# Fitting a minibinder to a response regulator surface

How can a small protein grip a surface where oily side chains lie among polar and charged ones? Covering nonpolar groups is generally favorable, but any polar group cut off from water needs a new partner. A 69-residue minibinder faces this problem on a response regulator transcription factor from a Terasakiella species.

The target sequence, possibly a single domain of the protein, is: MIRPRILIVEDTQSIRMMAASIVETLGGKVVGVANDGIEAEEKFLKHKPDLTLLDIEMPNRNGIDTLSTLLNIQGDAKIVMLTAVGDISVAERCIRLGACGYLMKDFQSPEFKDGLKQLLDTA

The starting binder is: MESTIEVLERVRRGGNVYAIVRYTYPDPYDPSRWVEAQFMVFEVKGLSDEEIIEKFGPRIKRLAALEFD

The predicted pose of the binder on its target:
Amino acid sequence: MIRPRILIVEDTQSIRMMAASIVETLGGKVVGVANDGIEAEEKFLKHKPDLTLLDIEMPNRNGIDTLSTLLNIQGDAKIVMLTAVGDISVAERCIRLGACGYLMKDFQSPEFKDGLKQLLDTA
Amino acid sequence: MESTIEVLERVRRGGNVYAIVRYTYPDPYDPSRWVEAQFMVFEVKGLSDEEIIEKFGPRIKRLAALEFD
């Protein structure tokens, strides 16, 4: 069985682990986690994931800079932005920069689970 | 050193039934410190706390270990 291989980039540990748990429930395999853009680059090169979930807001290096870095490594990388409600316009900018989608960080919602399931099925 | 897994909460929301589970374990780089992580697990209807821990514990531990990869 081939499960899509997922990297999760999120600075808050509890959020990172909640996202990881949902990915695994939905049939993805989390192969790495990262808490900032520097670690994200390292893990991306190491694991060569099929899909990367990338938080827009990180304290040391924002998600836009990380998005650009990963796309420079692999121009067709599949990167989905994780966003809070106040960041929707930034998420839409990320789409214009090459992200393949975004999901709201409302892990309790059916919309998050359903949206992530669709992304995992097309990875 | 002994880790723990606890069911904190069971939630029914928007057609989803899930549990919030806390895993507490020694920091591999500093065993005098404890690390906590929270997980959301689905398909828990009708399961006791013990059954949830048995069913999801191995996945939870593997995911937590990724923090120290």

All structures and effects on binding here are computed, and none has been tested experimentally. Each candidate is built from and compared with the parent sequence, the best design up to that point.

## The binder's helix and neighboring strands

Would L63E be expected to raise or lower binding? Lower it, most likely by a wide margin. L63, on the binder's helix, rests against target A20, S21, E24 and V30. With glutamate there, no reliable binding arrangement emerges, plausibly because a negative charge enters a partly nonpolar patch beside the target's own acidic E24.

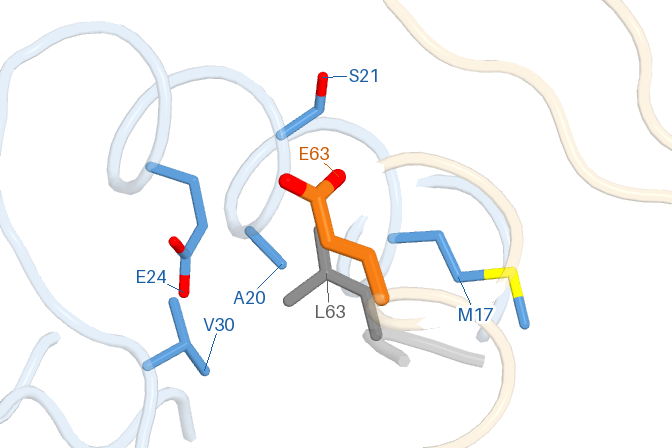
L63E is shown near target M17, A20, S21, E24 and V30, with the old side chain gray, the new one orange and target residues blue. Here and below, any dashes link polar atoms that lie close in one sampled model; the description keeps to bonds found in a majority of the models.

If R59Y/D69H went into the binder, would the complex be more or less stable? Less stable, by prediction. On the helix, Y59 keeps arginine's contact with target E24 and hydrogen bond to T25, and adds packing and a hydrogen bond to S21. The binder's terminal residue only grazes the target either way. These contacts do not explain the decline, and neither substitution can be singled out.

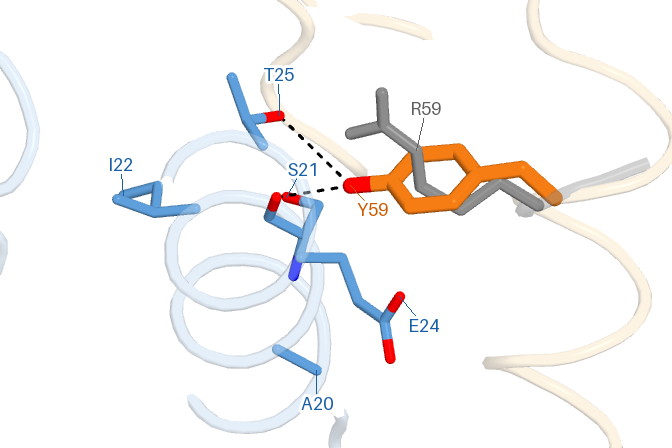
R59Y is shown with target S21, E24 and T25.

Would L63V disrupt binding? Yes, predicted binding weakens. Valine touches target M17 and E24 but gives up leucine's contacts with A20, S21 and V30. Being nonpolar is apparently not enough at this helix position, where reach and shape also seem to count.

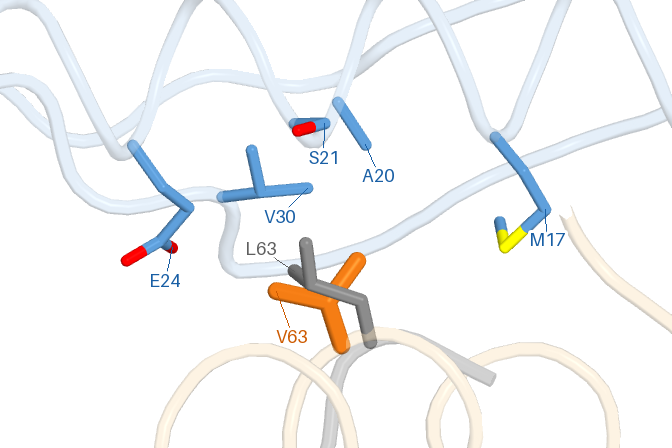
L63V is shown with target M17, A20, S21, E24 and V30.

Is F39Y/L66S an improvement over the parent sequence? No, it is predicted to be a large step backward. Binder F39, on the third strand, lies against target M17 and S21, while L66 on the helix covers target V30 and V33. The candidate cannot be placed confidently. Both substitutions bring hydroxyl groups to largely nonpolar contacts, so either could be responsible.

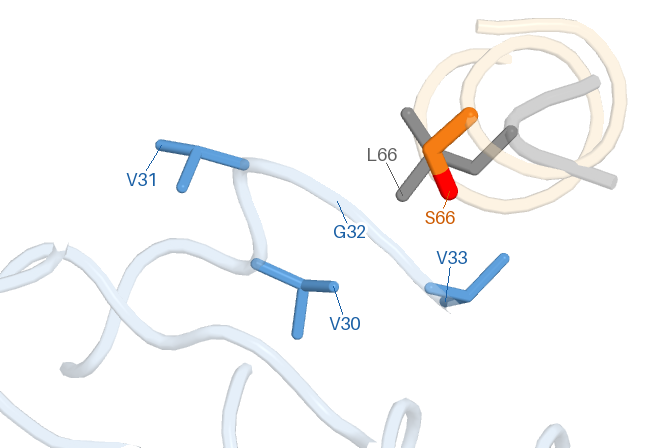
L66S is shown with target V30, V31, G32 and V33.

How would you describe the impact of N16Y on binding? Negligible, most likely. N16, on the binder's second strand, hydrogen-bonds to target K113, whereas tyrosine leans against P110 and K113. The new packing may roughly repay the lost bond, and the parent sequence stays as it is.

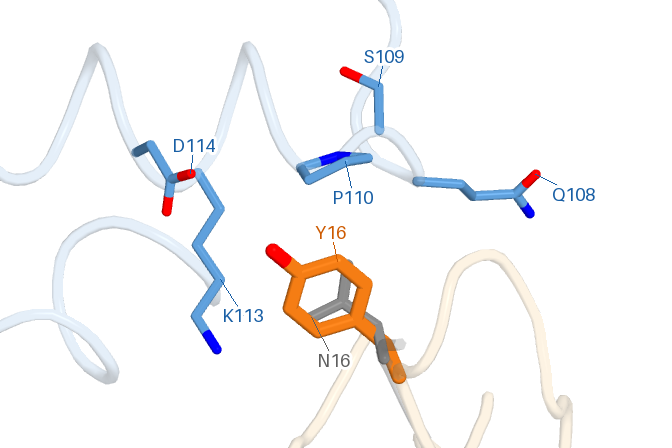
N16Y is shown with target Q108, S109, P110 and K113.

Should F39R/R62N raise or lower predicted binding? Lower it, most likely. The binder loses both the ring that covers target M17 and S21 and the helix arginine that forms a salt bridge with target E24. Either loss could matter, and the modeled position is too uncertain to show what the new side chains do.

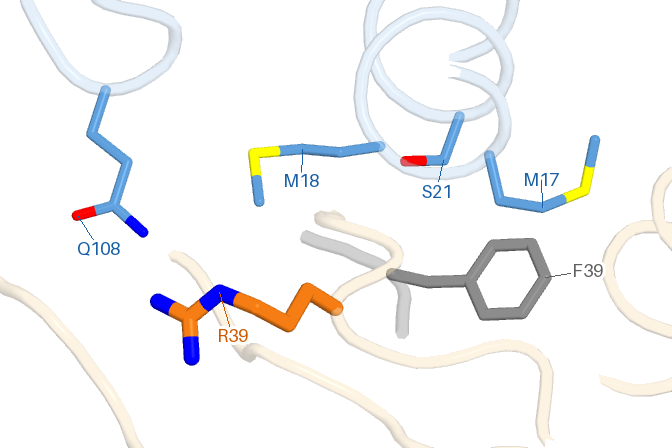
F39R is shown with target M17, M18, S21 and Q108.

With R59M in the binder, would the complex be more or less stable? Far more stable, according to the prediction. Arginine touches target E24 and hydrogen-bonds to T25. Methionine gives up that bond and settles against S21 and E24, while binder V41 and F56 now close onto target T25. A slim, flexible, uncharged side chain may let the helix and strand sit more snugly than arginine or the bulky tyrosine allows. R59M joins the parent sequence.

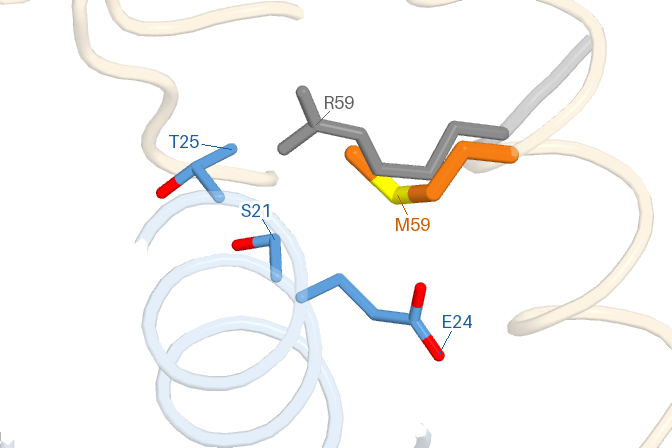
R59M is shown with target S21, E24 and T25.

Does F39Y/L63Y improve on this new parent sequence? No, predicted binding falls steeply, and no dependable complex is found. Tyrosine may be too large for leucine's place among target A20, S21, E24 and V30. However, F39Y also appears in the earlier unfavorable pair with L66S, so its hydroxyl near target M17 could contribute.

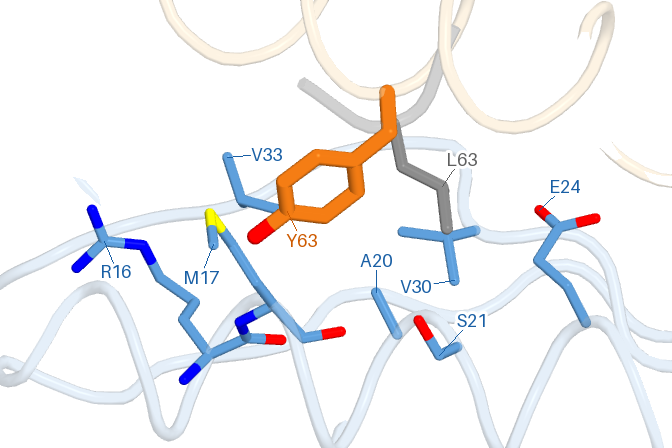
L63Y is shown with target M17, A20, S21, E24, V30 and V33.

## The binder's strands and the target's helix and loop

What impact would Q38E have on binding? Very little, by prediction. Glutamine and glutamate at this third-strand position both just brush target S14, M17 and M18, which may be why the added charge is tolerated. The substitution is not kept.

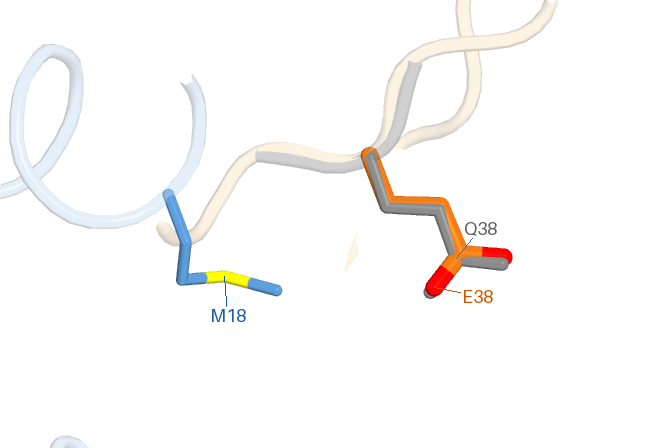
Q38E is shown with target M18.

Would M40H be expected to strengthen or weaken binding? Weaken it, most likely. From the third strand, binder M40 reaches target M18, I22, F107 and Q108. Histidine preserves the backbone hydrogen bond to target S21 but packs only against M18. Binder V41 and F56 also leave target T25, although binder Y18 gains a hydrogen bond to target Q108. A shorter, polar ring seems unable to fill methionine's space.

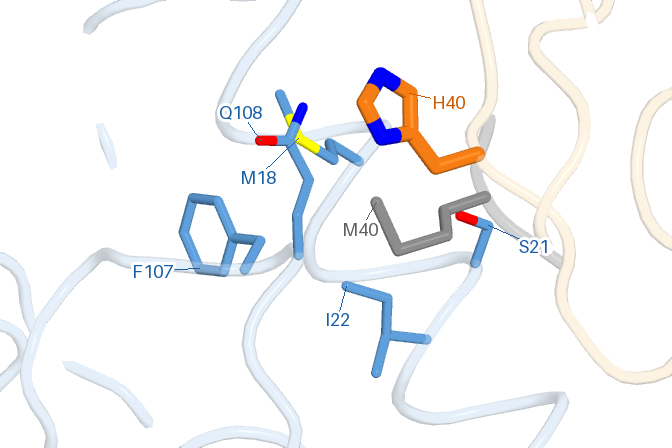
M40H is shown with target M18, S21, I22, F107 and Q108.

Would N16L/D27M make the complex more or less stable? More stable, as computed. On the second strand, L16 trades asparagine's hydrogen bond to target K113 for packing along Q108, S109, P110 and K113. Binder position 27, in a loop, makes no lasting contact before or after. Leucine is thus the likelier contributor, perhaps fitting this stretch better than tyrosine, but no candidate separates the substitutions. Both enter the parent sequence.

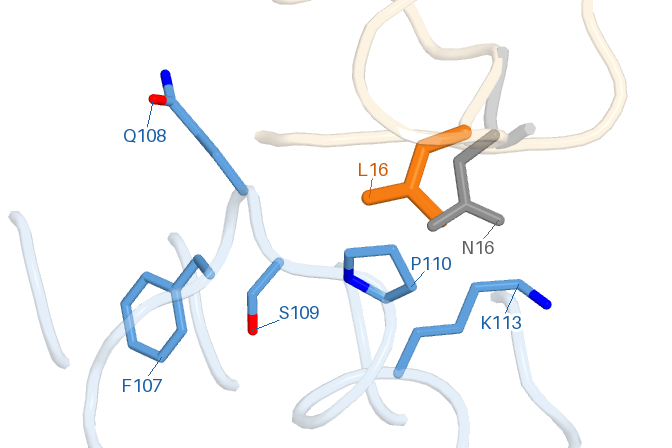
N16L is shown with target Q108, S109, P110 and K113.

Would V11G disrupt binding? No, predicted binding looks undisturbed. Neither valine nor glycine at this first-strand position holds a contact with the target. Elsewhere, binder Y18 gains packing and a hydrogen bond with target Q108, while binder L16 slips off target S109 and P110. These shifts may cancel out, and V11G is not carried forward.

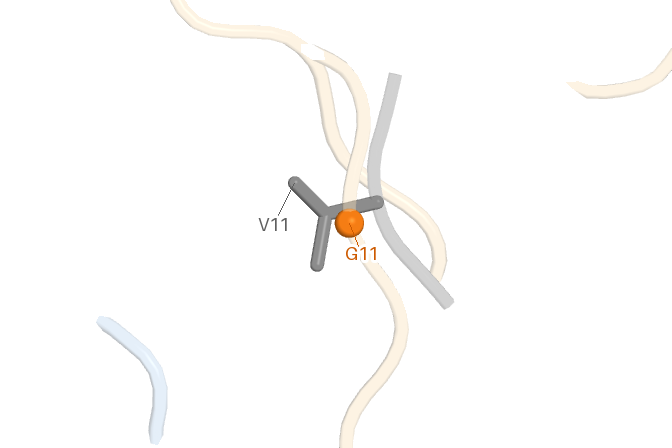
V11G is shown with no target residue near enough to draw.

## Side chains along the target's helix

Is F42Y/L63H an improvement over the parent sequence? No, the prediction is a major setback. F42, in a binder loop, nestles against target I22, L26 and K113, and binder L63 occupies the patch around target A20 and V30. The candidate has no trustworthy docked arrangement. Added polarity at either site could be the cause, as could histidine's shape.

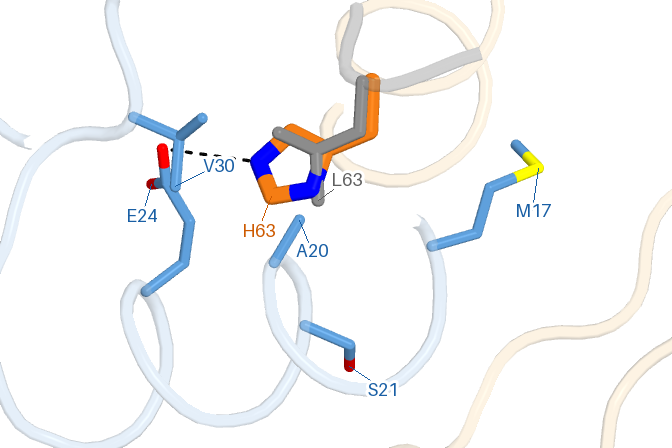
L63H is shown with target M17, A20, S21, E24 and V30.

How would Q38A/M40F affect predicted binding? Very negatively, most likely. Position 38 stays at the fringe of the interface. Binder F40 meets target M17 and S21 in place of M18, I22 and F107, and the backbone hydrogen bond to S21 disappears. Packing on target T25 and L26 is lost too, though binder D69 gains a salt bridge with target K46. The rigid ring may unseat the third strand, but a role for Q38A cannot be excluded.

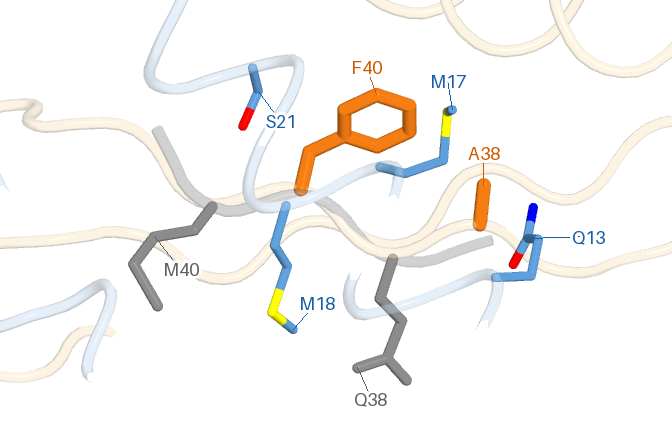
Q38A/M40F is shown near target Q13, M17, M18 and S21, with the old binder laid onto the new pose.

Is R13Q/L63R expected to raise or lower binding? Lower it sharply, in all likelihood. R13, on the binder's first strand, hydrogen-bonds to target Q108, but the candidate's placement is too doubtful to tell whether glutamine does the same. Arginine probably suits leucine's patch poorly despite the nearby target E24, although its share of the loss is not isolated.

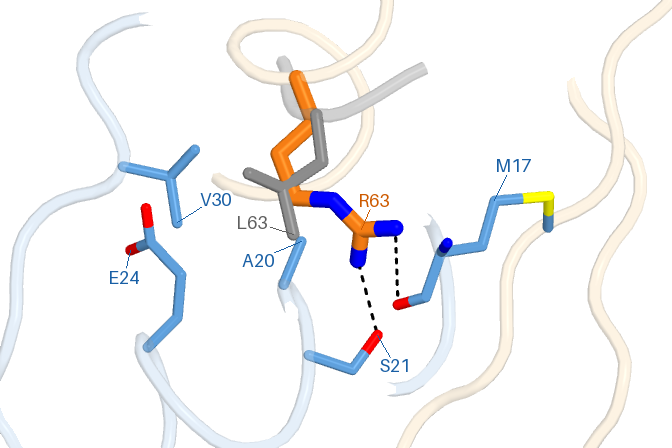
L63R is shown with target M17, A20, S21, E24 and V30.

If L63A went into the binder, would the complex be more or less stable? Much less stable, as modeled. Alanine only skims target A20 and loses S21, E24 and V30, while binder L66 loses target V31. With no charge or bulk added, the result suggests that leucine's packing is itself valuable.

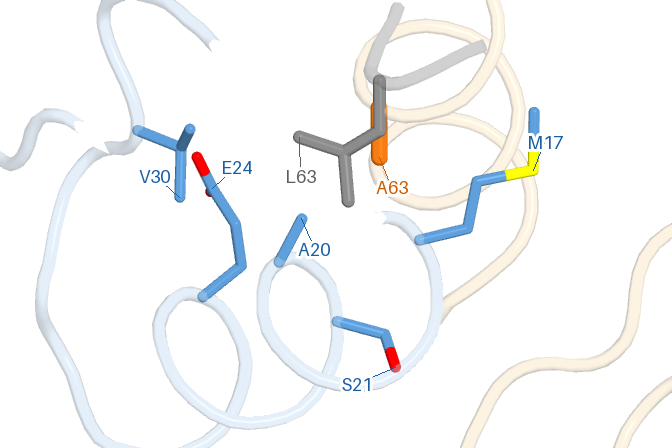
L63A is shown with target M17, A20, S21, E24 and V30.

## The interface as a whole

The best design carries N16L/D27M/R59M and is predicted to bind far better than the start, with a confidently modeled interface: MESTIEVLERVRRGGLVYAIVRYTYPMPYDPSRWVEAQFMVFEVKGLSDEEIIEKFGPMIKRLAALEFD

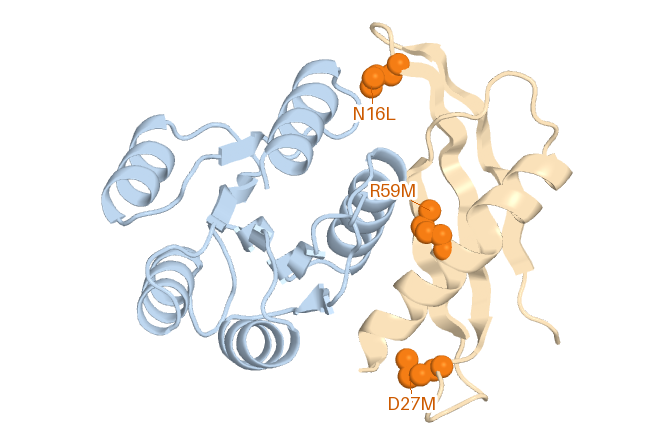
The final complex is shown with the target pale blue, the binder pale orange and side chains that differ from the start as orange spheres.

What does this target want from a binder? The predictions favor well-fitted nonpolar side chains along its helix. The clearest cases are leucine at binder position 63, reaching target A20 and V30; methionine at 40, extending to target M18, I22 and F107; and methionine at 59, which accompanies closer packing on target T25. Paired substitutions give less direct support for leucine at binder positions 16 and 66 and phenylalanine at 39 and 42.

Around this core, the modeled interface keeps polar partners: binder R13 with target Q108, binder R62 with target E24, and binder E67 with target R16. Their individual worth is untested. Binder positions 11 and 38 appear more forgiving.

What is best avoided? The predictions argue against shortening or charging position 63, and against the rings tried at 40 and, less certainly, at 59 and 63. They favor preserving the fit of the nonpolar core over gaining an extra hydrogen bond or salt bridge at its expense.